A phenylalanine on a helix is the most distinctive residue of the site studied here, which spans helical, strand and loop surfaces of the target, the Mu-like prophage FluMu N-terminal domain-containing protein from Hyphomicrobiales.

Target sequence: MSQIQIICSKPGIRRNGIENPASAIYPADRWTPEQLQAFKADPAFIVQEVGSGGVKLTGVDFDTAVAAEVQKQVEGITSALQTSFNAKVAEAATERVANLQADHDNALDALGKKLEAAEAEILILKAAPAPAPTTAPVSDASGTEPVAEPEKAKTAPKK

Starting minibinder, 93 residues: SNHYIDSKKLQRRPQEVMKIQMAEHGSKEERRMIRRLRRRVRRRYGKKLFMLIDPEEGIIIIIIVDKNGNAELFMVKRKNLRRVLRALEEIYQ

Each round made two replacements in the parent sequence, the best binder up to that point. All structures and outcomes were computed rather than measured, with each effect judged by comparing predicted interfaces.

## Round 1

With I5→R + D6→L, predicted binding stayed about the same. These replacements moved a hydrophobic side chain one place along a binder loop and made the loop more positive. Neither version was placed reliably on the target, and the parent sequence was kept.

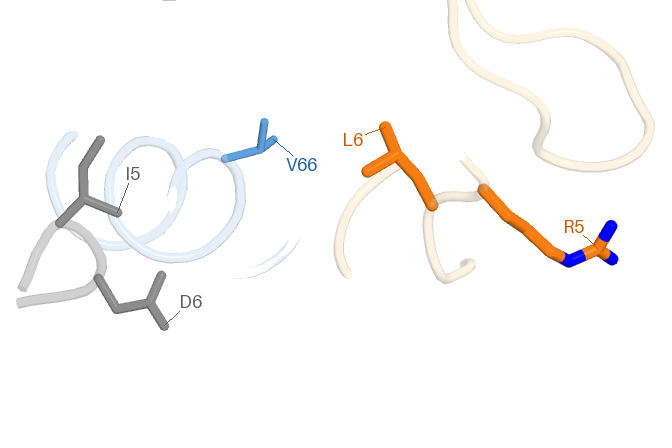
I5→R + D6→L near target V66, with the parent overlaid on the variant's pose, old side chains gray, new ones orange and target residues blue. The close-ups each come from a single predicted structure, whose polar contacts are dashed; the text goes by what most predictions agree on, which may be fewer bonds.

## Round 2

For the Q15→S + F74→N variant, the predicted affinity declined. The binder's first helix received a shorter polar side chain, and its third strand lost an aromatic ring. With no dependable pose, contacts could not explain the result. The pair was dropped.

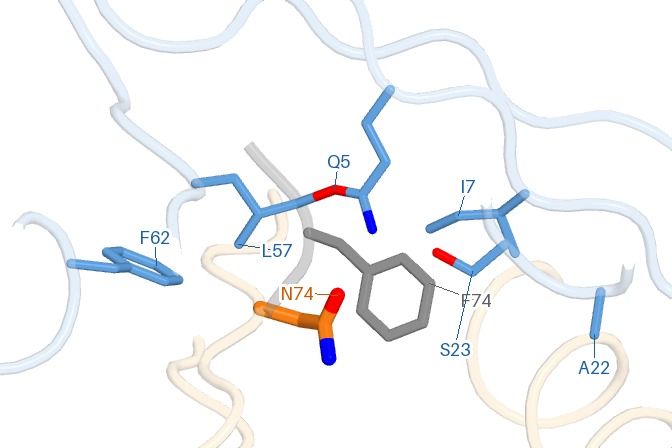
F74→N with target Q5, I7, A22, S23, L57 and F62.

## Round 3

The prediction judged K9→H + I61→V inconsequential. Histidine reduced the positive charge of the binder's first helix, and valine trimmed a side chain in its second strand. Placement remained uncertain, and neither replacement was retained.

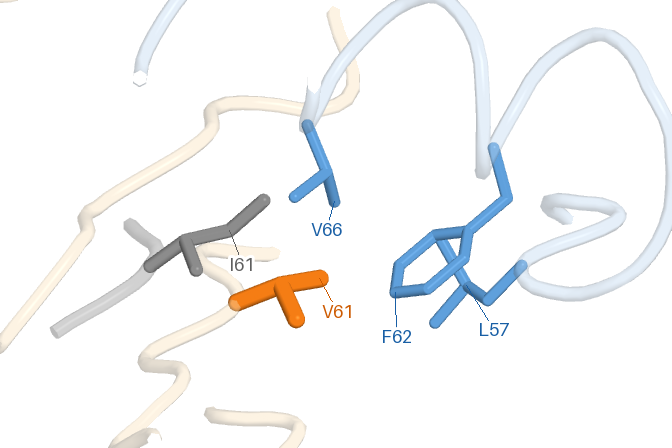
I61→V with target L57, F62 and V66.

## Round 4

With M75→I + K77→E, computed binding stayed roughly level, although this variant had a defined pose. In the binder's third strand, I75 made backbone hydrogen bonds to target Q5 and Q48 and rested against target V50, while E77 only grazed target Q48 and E49. A clearer pose did not amount to a better design, so the parent sequence stood.

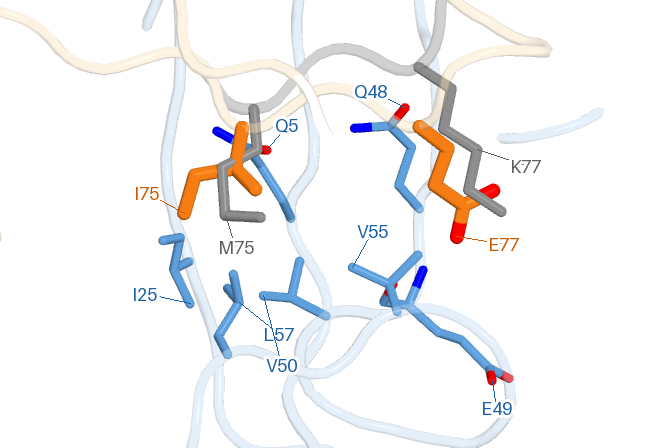
M75→I + K77→E with target Q5, I25, Q48, E49, V50, V55 and L57.

## Round 5

For A87→E + E90→Q, the modelled affinity fell. The pair shifted a negative charge about one turn along the binder's third helix. No trustworthy contacts were available to explain the decline, and the variant was set aside.

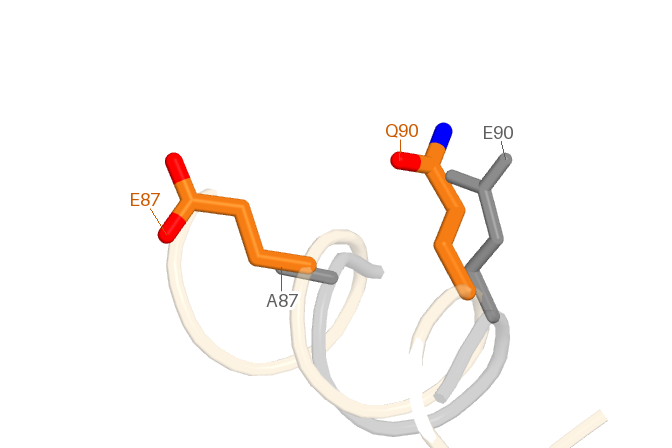
A87→E + E90→Q, with the parent overlaid on the variant's pose and no target residue close enough to draw.

## Round 6

The computed verdict on L10→W + V76→H was detrimental. Both replacements exchanged aliphatic side chains for bulkier rings, which may have been hard to accommodate, though neither pose was certain enough to show this. The parent sequence remained.

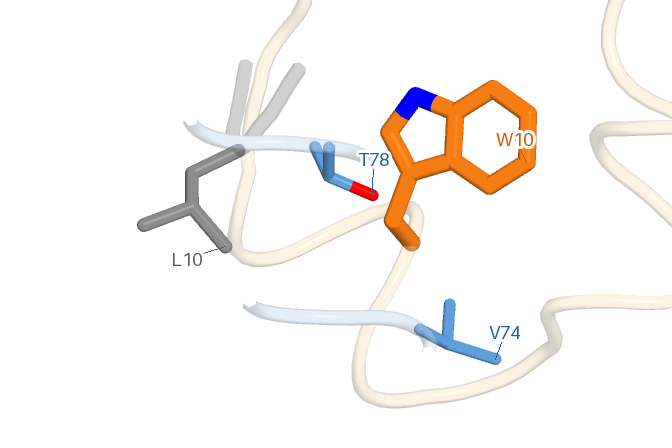
L10→W near target V74 and T78, with the parent overlaid on the variant's pose.

## Round 7

With F50→L + I91→Y, predicted binding went down. The binder lost an aromatic ring from its first strand and gained one on its third helix. Its placement was again unresolved, leaving the cause unknown, and the pair was discarded.

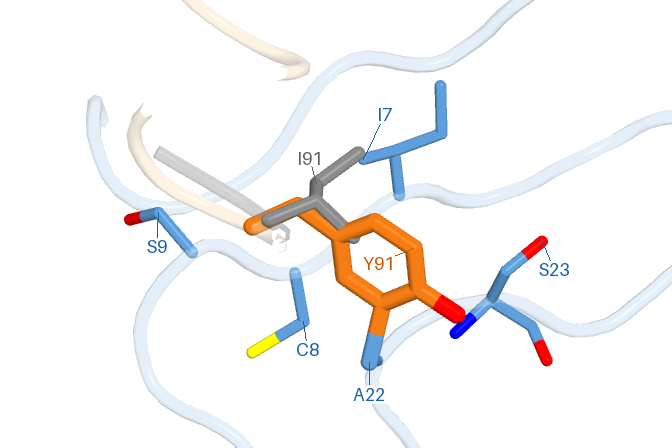
I91→Y near target I7, C8, S9, A22 and S23, with the parent overlaid on the variant's pose.

## Round 8

For D6→L + E24→L, the predicted affinity improved greatly. Where the parent had no reliable pose, the variant settled with its loop residue L6 against target F62 and V66. Leucine plausibly suited this nonpolar helical patch better than aspartate, whose charge is costly to bury.

Binder L24, in the first helix, made no consistent target contact. Even so, D6→L could not take sole credit, having brought no gain alongside I5→R in round 1. Both leucines entered the parent sequence.

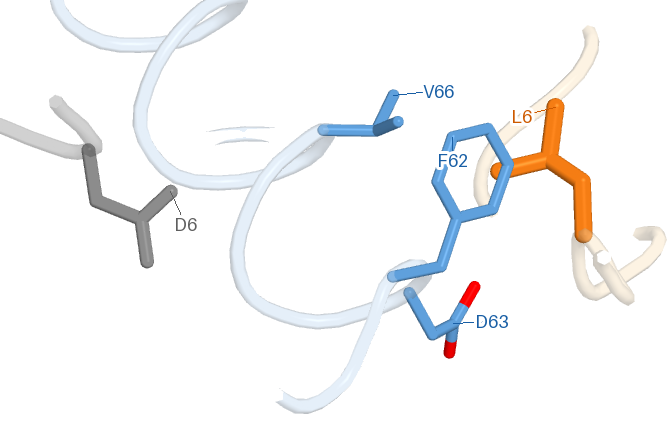
D6→L near target F62, D63 and V66, with the parent overlaid on the variant's pose.

## Round 9

The prediction rated F74→L + N80→D strongly detrimental. In the parent, binder F74 lay against target I7, A22 and S23, and binder N80 hydrogen-bonded to target Q48. The variant lost its defined pose and was rejected. Leucine may have covered the strand surface less fully, and aspartate lacks asparagine's side-chain hydrogen-bond donor, so either could have contributed.

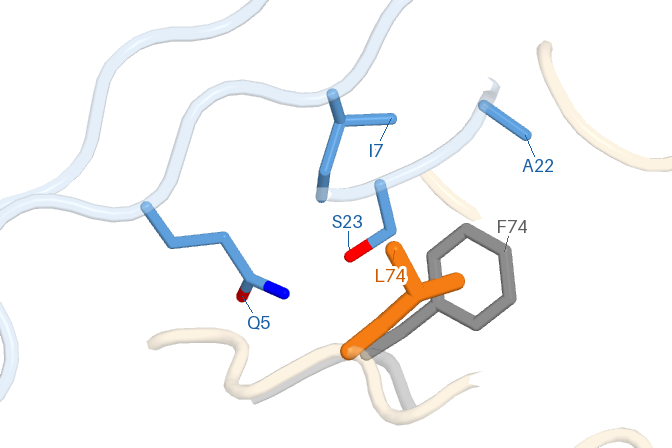
F74→L, overlaid on the parent's pose, with target Q5, I7, A22 and S23.

## Round 10

With Y4→I + R83→Y, modelled binding dropped sharply. Binder Y4 had leaned on target T58 and F62, while binder R83 had hydrogen-bonded to the backbone of target F45 and touched target I46. The variant could not be placed with confidence, perhaps because isoleucine lacked the broad ring or tyrosine lacked arginine's flexible reach. Neither was kept.

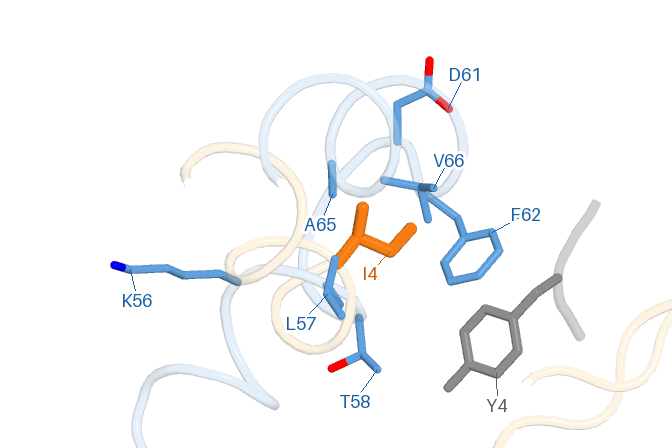
Y4→I, overlaid on the parent's pose, with target K56, L57, T58, D61, F62, A65 and V66.

## Round 11

For E56→Q + V76→D, the computed affinity declined steeply. Binder E56 had no regular target partner, and binder V76 only brushed target Q5 and Q48, so direct contacts hardly explained why the pose was lost. Aspartate is a poor strand former and may have disturbed the binder's third strand. The parent sequence was retained.

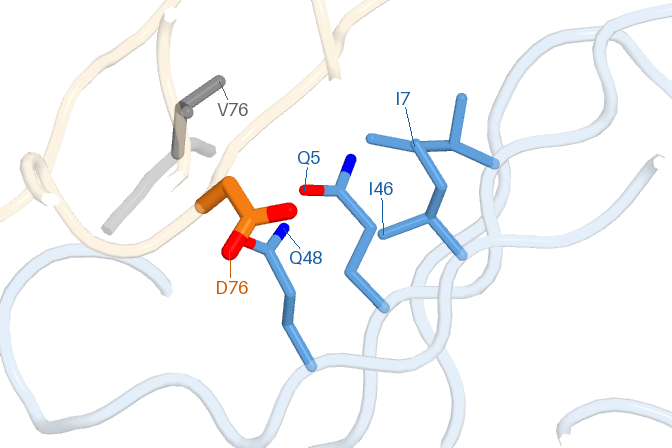
V76→D, overlaid on the parent's pose, with target Q5, I7, I46 and Q48.

## Round 12

The modelled effect of L6→D + S7→E was highly detrimental. Binder L6 had packed against target F62 and V66, whereas D6 merely skimmed target D63. Binder S7 had hydrogen-bonded to that aspartate through both backbone and side chain, but E7 found no lasting partner.

Binder Y4 also lost target F62, and binder L10 lost target D63 and A67. New contacts from binder H3 and V17 to target F62 and V74, respectively, did not compensate. Lost packing and repulsion near target D63 were both plausible causes, and the pair was rejected.

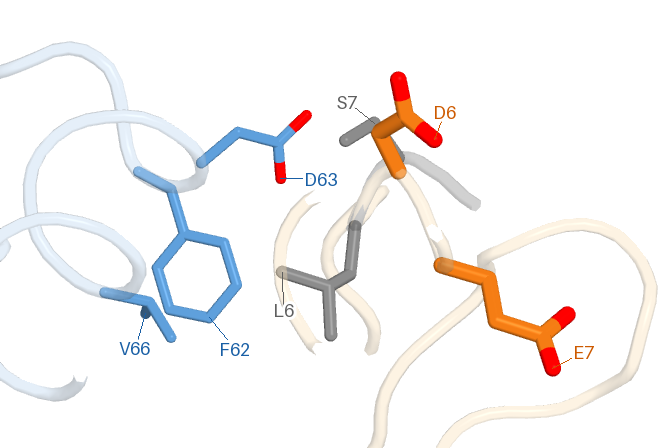
L6→D + S7→E with target F62, D63 and V66.

## Round 13

With I5→R + P14→L, predicted binding went up. Binder P14 had touched target V70, and L14 reached both V66 and V70. Leucine probably fitted this hydrophobic stripe better, and it restored a backbone hydrogen-bond donor to the binder's first helix. Binder position 5 only grazed target F62 and D63 before and after, making P14→L the likelier contributor, although it was not tested alone.

Elsewhere, binder L10, I59 and I61 gained contacts with target V66, G53 and G54, respectively. Binder V17 lost target Q73, and binder L52 lost target E69 and V70. Both replacements were carried forward.

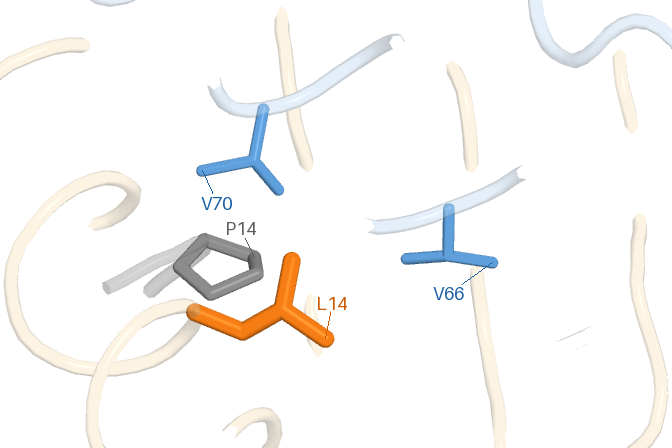
P14→L with target V66 and V70.

## Round 14

For L10→M + A87→E, the expected affinity fell substantially. Binder L10 had nestled against target D63, V66 and A67, while binder A87 lay at the fringe of target I7, S9 and I46. The variant had no dependable pose and was dropped. Flexible methionine may have packed less well, or glutamate may have crowded a largely nonpolar surface. A87→E had also featured in the decline of round 5, but was never isolated.

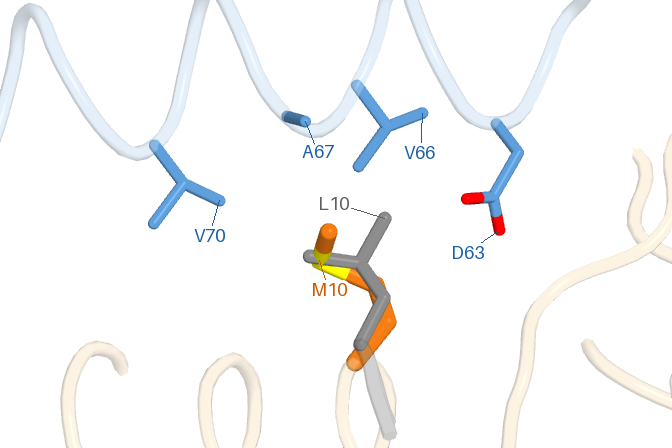
L10→M, overlaid on the parent's pose, with target D63, V66, A67 and V70.

## Round 15

The prediction found I63→V + R83→N severely detrimental. Binder I63 had reached target V66, but valine made no sustained contact. Binder N83 lost arginine's hydrogen bond to the backbone of target F45 and scarcely met target I46. Contacts from binder I59 to target G53 and from binder E90 to target K10 also disappeared. Both new side chains seemed too short, and the parent sequence was kept.

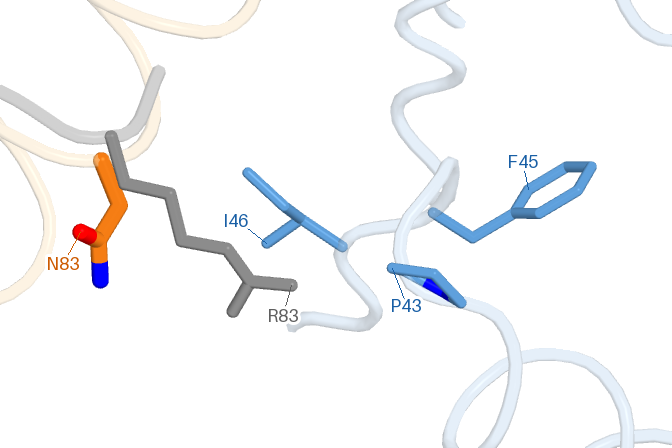
R83→N with target P43, F45 and I46.

## What the target wants

The best design overall came from round 13 and carried I5→R + D6→L + P14→L + E24→L. Its predicted interface was confident and ranked far above that of the starting design.

Final sequence: SNHYRLSKKLQRRLQEVMKIQMALHGSKEERRMIRRLRRRVRRRYGKKLFMLIDPEEGIIIIIIVDKNGNAELFMVKRKNLRRVLRALEEIYQ

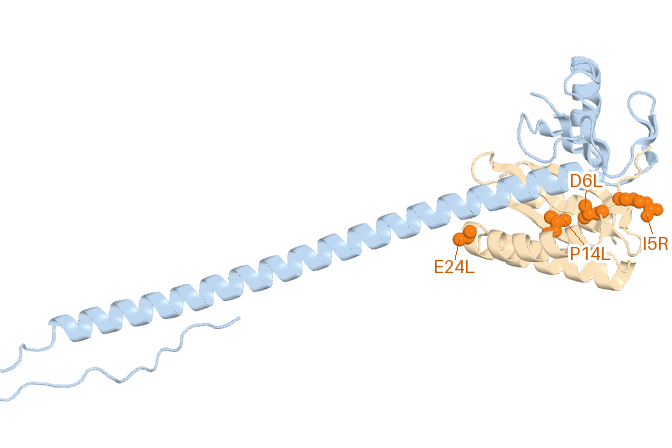
The final complex, with the target pale blue, the binder pale orange and side chains that differ from the start as orange spheres.

The predictions favored hydrophobic cover along the target helix. Binder Y4, L6, L10, L14 and I63 together covered target F62, V66 and V70, while binder I20 and, in this design, L24 met target I77. Polar links flanked this stripe: binder S7, R13 and Q21 hydrogen-bonded to target D63, Q71 and Q73, respectively, and binder D54 formed a salt bridge with target K72.

On the target's strands, the favored design used backbone hydrogen bonds from binder L73, M75 and K77 to target S23, Q5 and Q48. Around these, the binder supplied an aromatic ring at 74, an amide at 80, a long hydrogen-bond donor at 83 and a small side chain at 87.

Because replacements came in pairs, each single-position preference remained an inference. Within that limit, the predictions favored keeping leucines at binder positions 6, 10 and 14, avoiding acidic residues at 6, 7, 76, 80 and 87, and preserving the size and reach of binder Y4, I63, F74 and R83.